# Fitting a nanobody to a DUF1905 protein

The surface this nanobody covers is a stretch of β-strands and the loops around them, where aromatic side chains mix with serines, threonines and a few positive charges. It belongs to a DUF1905 domain-containing protein from Micrococcales. Nothing here comes from a binding experiment: every structure and effect is a prediction.

Target sequence: MDLEVTGDIWYWRGPSPFHFVTVDDEGAEFLREIMREVTYGWGMIPVQARIGDTPYTTSLFPKNGGYIVPIKDAVRRAEELEDGDVVTISMTVTSSRWR

Starting nanobody: EVQLVESGGGLVQAGGSLRLFCAASGFTVSEDDMAWLRQAPGKRREWVALIAFFGMIGYADSVKDRFTISRDNAKNTVSLQMNSLKPEDTAIYFCARFADYYYDLWGQGTQVTVSS

Predicted starting complex, target first:
């Protein structure tokens, strides 16, 4: 299952500050429909993601009725991204597995 | 070596409280998603609570408002405060790390038994 998200990078100053992109309404609706099949808890959805030439693993996190995509610092540095930049993130949803 | 060790389980009367601890070694708990899961006799393992590496927290509906997950970065531990315990909370509680699409590291578990 593939999803593409485009949006502005924004900064969250929460307990551990981090950078995110918000999934648009159509993408969020798709994710809510599949969530119970793929989540590993709290409605989080594991993905294999890619920005530019840099692949990474992450999870999509529920927020305000939608979803947000974390951008790991190493990926942000590798793709020379900054707060406010518009970025496109290609993703493949994976099933969570229990061991 | 990389490991998780749970402690703090025991026997408690319904309505009581317990605090579970999960000590991590070989990695830093604040860099990964950390979770508590539980398994009651004859049941599948179920997710209870999670703290994301960036600090967002989620709970299963069955424990929301009764349980609190927290992280102590100085001690490299994750804790689960369990209040208003019910017999249905009786289970082995596991601390786990979620990485690369899987819960890839588990503790041995700690037994919590809630008597009516």
């Amino acid at each position: 299952m593939d999803l593409e998200v485009t949006g502005d990078i924004w900064y969250w100053r929460g307990p551990s500050p981090f950078h995110f992109v918000t999934v648009d309404d159509e993408g969020a609706e798709f994710l809510r429909e599949i969530m119970r099949e793929v989540t590993y808890g709290w409605g989080m959805i594991p993905v294999q993601a890619r920005i530019g030439d840099t692949p990474y693993t992450t999870s999509l996190f529920p927020k305000n009725g939608g979803y947000i995509v974390p951008i790991k610092d190493a990926v942000r540095r590798a793709e020379e991204l900054e707060d406010g930049d518009v970025v496109t993130i290609s993703m493949t949803v994976t099933s969570s597995r229990w061991r | 070596e990389v490991q998780l060790v749970e402690s703090g389980g025991g026997l408690v009367q319904a309505g009581g409280s317990l605090r579970l601890f999960c000590a991590a070694s070989g990695f830093t708990v604040s860099e990964d998603d950390m979770a508590w899961l539980r398994q009651a006799p004859g049941k599948r393992r179920e997710w209870v609570a999670l703290i994301a590496f960036f600090g967002m927290i989620g709970y299963a509906d069955s424990v929301k408002d009764r349980f609190t997950i927290s992280r102590d970065n100085a001690k490299n531990t994750v804790s689960l405060q369990m209040n208003s315990l019910k017999p249905e909370d009786t289970a082995i509680y596991f601390c786990a790390r979620f990485a690369d699409y899987y819960y890839d590291l588990w503790g041995q578990g700690t037994q919590v038994t809630v008597s009516s």

Residues are numbered sequentially along each chain, without an antibody numbering scheme. All mutations are in the binder, and each candidate is built from, and compared with, the best design so far.

## 1. Phe98Ile

Phe98 sits in CDR3, the third binding loop. Its contacts are unknown because the starting design has no reliable placement on the target. With isoleucine, the candidate is predicted to bind about as well. Its placement is equally uncertain, and the mutation is dropped.

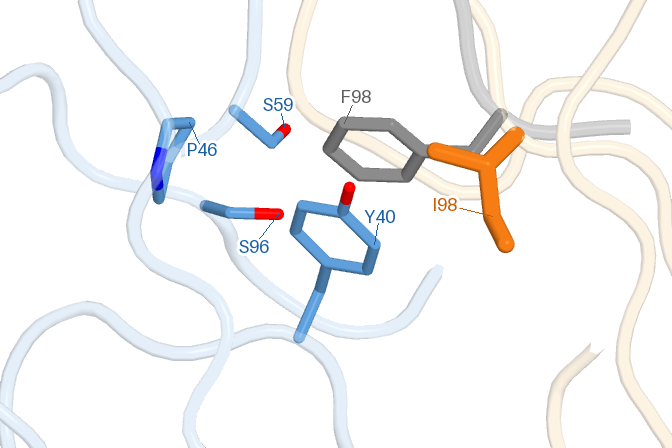
Phe98Ile near target Tyr40, Pro46, Ser59 and Ser96, with the old side chain gray, the new one orange and target residues blue. The close-ups each come from a single predicted structure, whose polar contacts are dashed; the discussion ignores those that don't recur across predictions.

## 2. Ala52Pro

Ala52, in CDR2, likewise has no assignable partners. Proline leaves predicted binding essentially unchanged. It restricts the backbone, but no dependable pose emerges, and alanine stays.

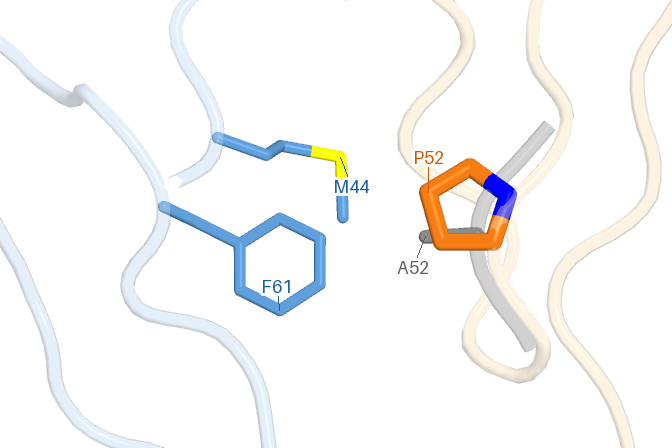
Ala52Pro beside target Met44 and Phe61.

## 3. Glu31Lys

This mutation reverses a charge in CDR1, where the contacts of Glu31 are also undefined. Predicted binding hardly moves. The complex remains unresolved, and the starting design stands.

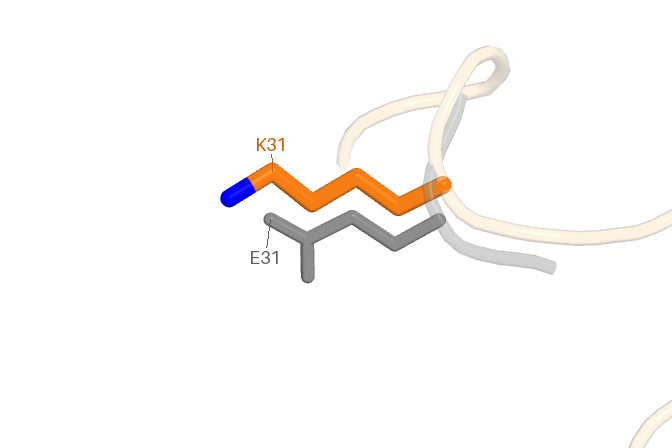
Glu31Lys, with no target residue close enough to be drawn.

## 4. Phe98Gln + Asp100Tyr

In CDR3, a ring becomes an amide and an acid becomes a ring; neither original residue has known contacts yet. The candidate is predicted to bind worse and is discarded. With the pose still uncertain and both mutations made together, the cause cannot be assigned.

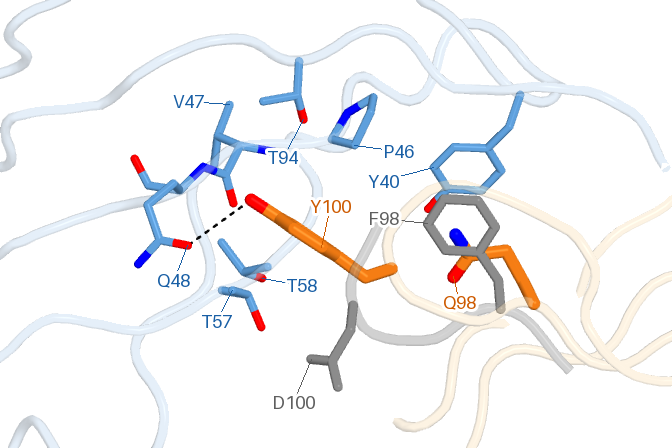
Phe98Gln + Asp100Tyr near target Tyr40, Pro46, Thr57 and Thr58.

## 5. Asp33Asn

Asp33, another CDR1 residue without defined partners, gives way to its neutral counterpart. The candidate is predicted to bind better and becomes the best design so far.

A pose can now be described, in which Asn33 grazes target Phe61. An amide may be easier to accommodate beside that ring than a negative charge, though so light a contact explains little by itself.

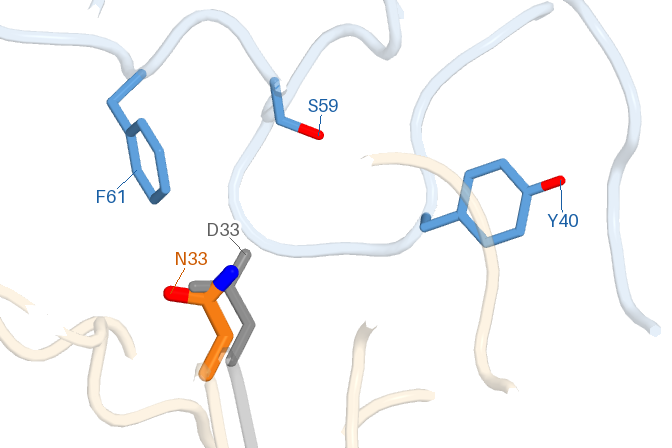
Asp33Asn with target Tyr40, Ser59 and Phe61.

## 6. Tyr102Asp

Tyr102 of CDR3 rests against target Tyr40. Aspartate makes no clear difference to predicted binding, so tyrosine stays.

Asp102 still touches Tyr40 and adds a salt bridge to target Arg97, while binder Arg44 comes close to the similarly charged target Arg99. Attraction and repulsion may offset each other, and an exposed salt bridge is often worth little anyway.

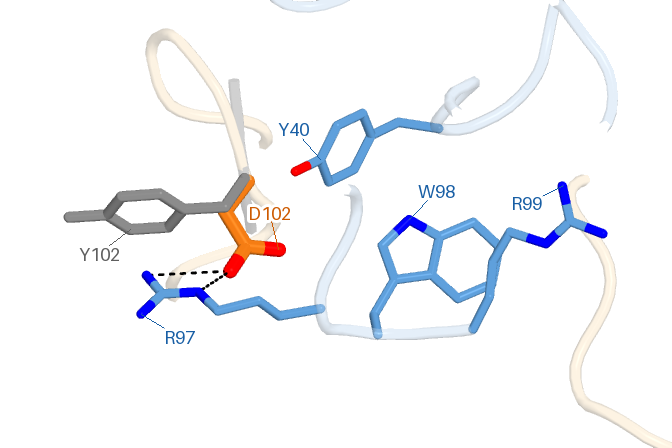
Tyr102Asp with target Tyr40, Arg97, Trp98 and Arg99.

## 7. Asp100Tyr

This CDR3 mutation now comes alone. Asp100 lies against target Thr57 and Thr58, hydrogen-bonds to Thr57 and forms a salt bridge with target Lys72. Its backbone also hydrogen-bonds to target Ser59, including a main-chain pairing.

With tyrosine the nanobody is predicted to bind worse, and Asp100 is retained. The pose becomes uncertain again, suggesting that a small acid suits this polar patch better than a bulky neutral ring.

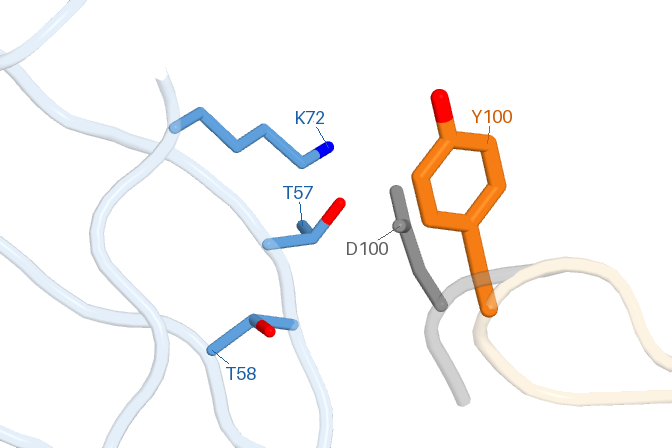
Asp100Tyr with target Thr57, Thr58 and Lys72.

## 8. Tyr101Thr

Next along CDR3, Tyr101 contacts target Pro46 and Thr57, and its backbone hydrogen-bonds to target Tyr40. The threonine candidate is predicted to bind better, making it the best design so far.

Thr101 keeps the hydrogen bond and the Pro46 contact but gives up Thr57. No new contact explains the gain; perhaps the smaller side chain lets the loop sit more comfortably.

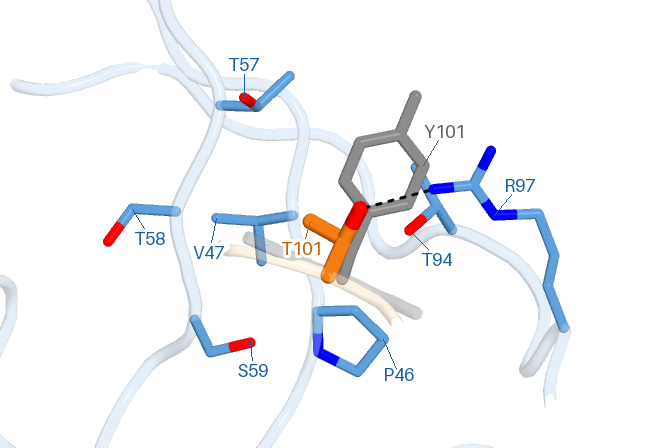
Tyr101Thr among target Pro46, Val47, Thr57 and Ser59.

## 9. Phe54Met

Phe54, in CDR2, nestles against target Phe20 and Phe61, and its main chain pairs with that of target Ser16. Given methionine, the design is predicted to bind worse, so Phe54 stays.

Met54 reaches the same rings plus target Trp12, and its backbone bonds to Trp12 instead of Ser16. In CDR3, Asp100 loses its main-chain pairing with target Ser59, and Thr101 its hydrogen bond to target Tyr40. A flexible chain probably seats the binder less precisely than a flat ring does.

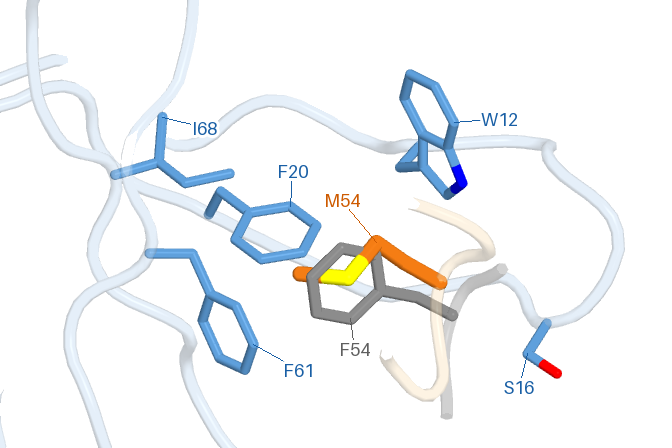
Phe54Met with target Trp12, Ser16, Phe20 and Phe61.

## 10. Leu50Asn

Leu50 of CDR2 makes hydrophobic contact with target Trp42 and Met44. The asparagine version is predicted to bind worse and is set aside.

Asn50 keeps only Met44, and the pose shifts. Binder Asn33 and Trp47 gain contacts, but Phe54 loses its backbone bond to target Ser16, Met56 leaves target Trp42 and Phe98 leaves target Tyr40. A polar amide seems a poor cover for this greasy patch.

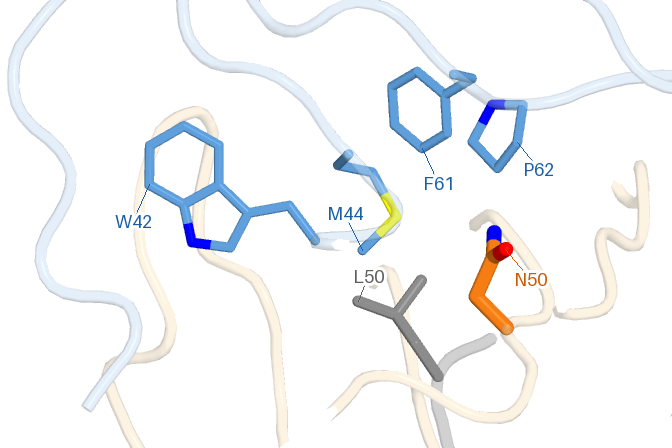
Leu50Asn with target Trp42, Met44, Phe61 and Pro62.

## 11. Phe98Ser

In the present pose, the CDR3 ring of Phe98 touches target Tyr40, Met44 and Ser59. With serine, the candidate is predicted to bind far better and takes over as the best design so far.

Ser98 trades that packing for a hydrogen bond to Tyr40. Binder Asn33, Phe53 and Thr101 settle against target Phe61, Pro70 and Thr57 respectively, while Asp100 loses some contacts, including its main-chain pairing with Ser59. A small hydroxyl side chain may relieve crowding while partnering Tyr40. The larger isoleucine and glutamine brought no gain, although both were tried before a pose existed, and glutamine never alone.

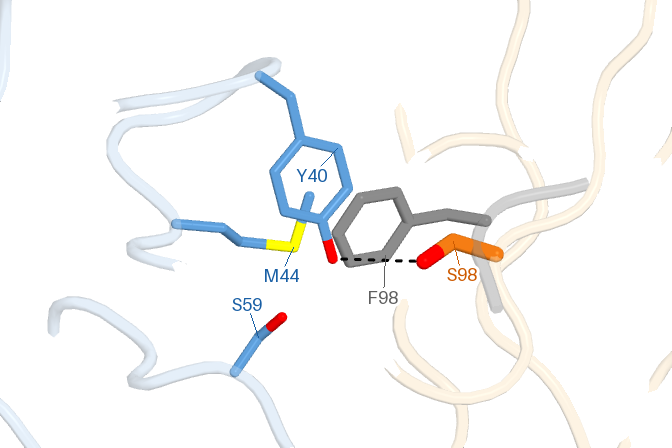
Phe98Ser with target Tyr40, Met44 and Ser59.

## 12. Tyr102Trp

Tyr102 in CDR3 now lies against target Pro46, Ser95 and Ser96, hydrogen-bonding to Thr94 and to the target backbone from Thr94 to Ser96. Tryptophan is predicted to bind about equally well and is not adopted.

Trp102 keeps the packing and adds target Tyr40, but the hydrogen bonds disappear. Binder Arg45 and Trp106 also leave target Trp98, and Met56 leaves target Trp12. The broader ring may compensate for these losses. As with aspartate, the position appears tolerant.

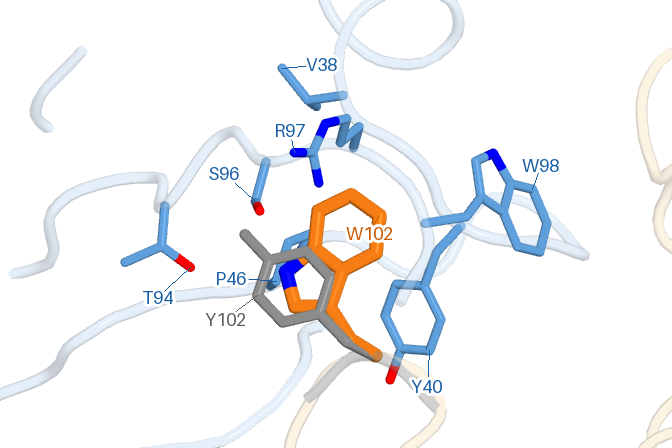
Tyr102Trp with target Tyr40, Pro46, Thr94 and Ser96.

## 13. Asp32Tyr + Gly55Ser

Asp32 in CDR1 has no lasting contact with the target, and Gly55 in CDR2 only brushes target Pro15. The double mutant is predicted to bind better, and both mutations enter the best design so far.

Tyr32 also lacks a steady partner, whereas Ser55 leans on Pro15 and hydrogen-bonds to target Ser16. Asp100 regains its main-chain pairing with target Ser59, although Asn33 and Phe53 leave target Phe61, and Phe53 leaves target Pro70. The serine contacts offer a plausible explanation, but neither mutation is tested alone, so the credit belongs to the pair.

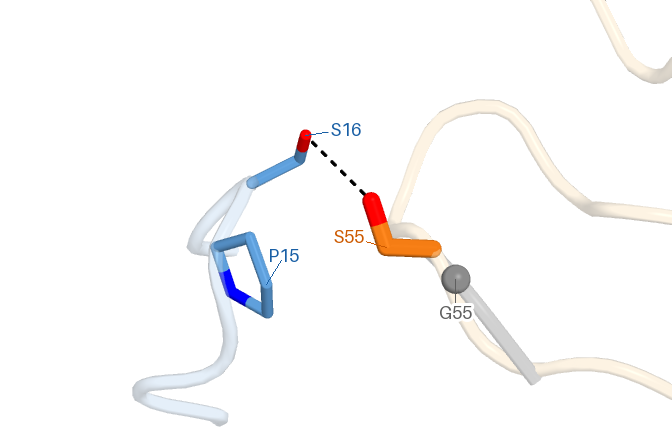
Gly55Ser with target Pro15 and Ser16.

## 14. Leu50Val

Leu50 in CDR2 still spans target Trp42 and Met44. Shortened to valine, it gives a candidate that is predicted to bind worse, and leucine remains.

Val50 reaches only Trp42. Binder Phe54 swaps its backbone hydrogen bond to target Trp12 for packing, and added contacts from Met56 and Thr101 do not make up the difference. Asparagine and valine each miss one of leucine's partners, which suggests that reach matters along with hydrophobicity.

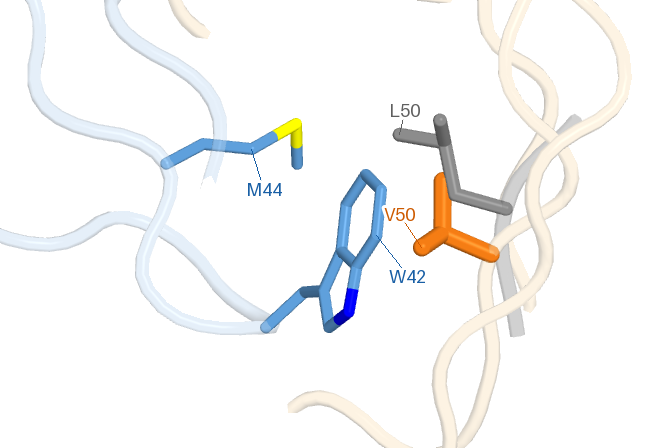
Leu50Val with target Trp42 and Met44.

## 15. Phe54Tyr

This mutation adds a hydroxyl to Phe54, the CDR2 residue that touches target Phe20 and Phe61 and now bonds through its backbone to target Trp12. The candidate is predicted to bind far worse and is rejected.

Tyr54 still meets both rings, but the bond to Trp12 is gone, as is the contact between binder Met56 and Trp12. The hydroxyl probably finds neither room nor a partner here. Taken with methionine, this points to a site that wants a flat, wholly nonpolar ring.

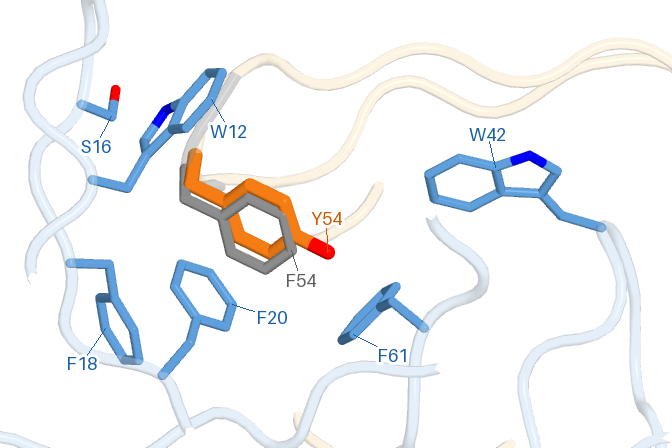
Phe54Tyr with target Trp12, Phe18, Phe20 and Phe61.

## 16. Phe53Pro + Tyr102Arg

Phe53 in CDR2 covers target Phe18, and its backbone hydrogen-bonds to target Ser16. Tyr102 in CDR3 contacts target Tyr40, Pro46 and Ser96, with hydrogen bonds to Thr94 and the Ser95 backbone. With both replaced, the nanobody is predicted to bind far worse, and neither mutation is kept.

Pro53 retains the Ser16 bond but loses Phe18, while Arg102 merely skims Tyr40 and Ser96. Binder Ser55 loses its bond to Ser16, and Asp100 its main-chain pairing with target Ser59, although Phe54, Met56 and Asp100 make new contacts. Removing rings from both loops may loosen the whole interface, but the mutations' effects cannot be separated.

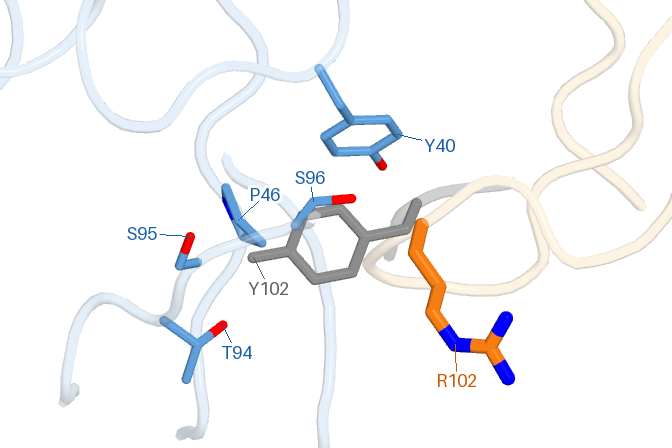
Tyr102Arg with target Tyr40, Pro46, Thr94, Ser95 and Ser96.

## 17. Asp100Tyr

The CDR3 mutation returns in the updated design, where Asp100 touches target Thr57, bonds through its backbone to target Ser59 and pairs with the charge of target Lys72. This time the candidate is predicted to bind far worse, and aspartate stays.

Tyr100 preserves the Ser59 bonds and adds a backbone bond to target Tyr40, but it can only lie against Lys72. Binder Phe54 also loses its hydrogen bond to target Trp12. Since predicted binding falls despite several new contacts, the missing salt bridge is a likely cause, consistent with the earlier tyrosine candidates.

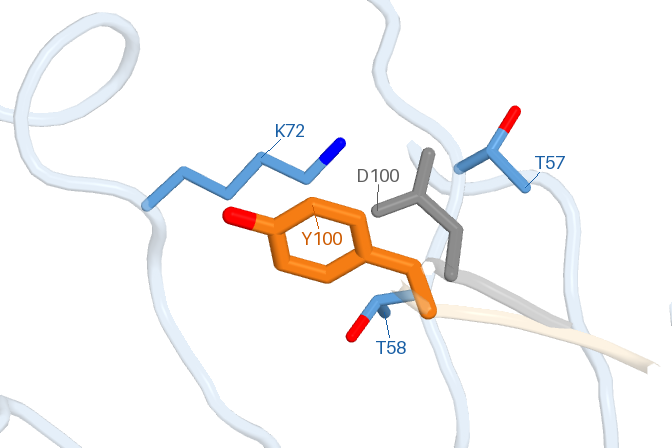
Asp100Tyr beside target Thr57, Thr58 and Lys72.

## What this target wants from a binder

The best design overall is candidate 13, carrying Asp32Tyr + Asp33Asn + Gly55Ser + Phe98Ser + Tyr101Thr. It is predicted to bind far better than the starting nanobody, and its modelled interface is confident.

Final nanobody: EVQLVESGGGLVQAGGSLRLFCAASGFTVSEYNMAWLRQAPGKRREWVALIAFFSMIGYADSVKDRFTISRDNAKNTVSLQMNSLKPEDTAIYFCARSADTYYDLWGQGTQVTVSS

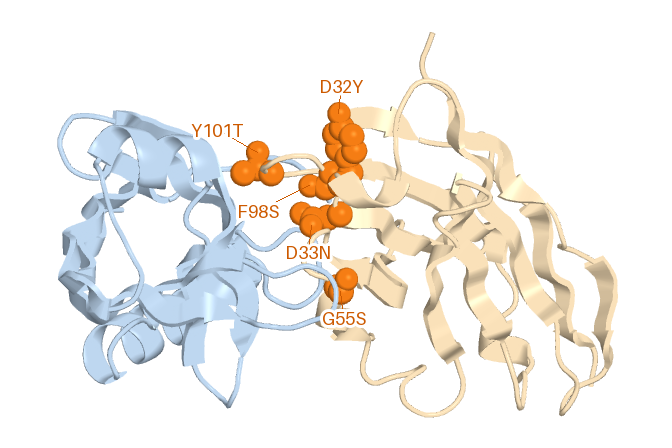
The whole final complex, with the target pale blue, the binder pale orange and the side chains that differ from the start as orange spheres.

In CDR2, the predictions favor well-fitted hydrophobic side chains: Leu50 across target Trp42 and Met44, and Phe54 against target Phe20 and Phe61. Binder Phe53 and Met56 extend this cover to target Phe18, Trp12 and Ile68, while Ser55 supplies a hydrogen bond to target Ser16.

In CDR3, they favor small polar residues at 98 and 101, and an aspartate at 100 to meet target Lys72. Position 102 is more forgiving, with tyrosine, tryptophan and, in an earlier design, aspartate faring alike. Binder Tyr103 and the framework's Trp106 rest on target Trp98, and framework Trp47 lies against target Gly41 and Trp42. In CDR1, neutral asparagine is preferred to aspartate at 33.

The predictions argue against a shorter or polar residue at 50, a flexible chain or added hydroxyl at 54, bulky rings at 98, 100 and 101, and proline at 53 combined with arginine at 102. On this surface, a side chain's predicted value depends more on its fit than on how much it touches.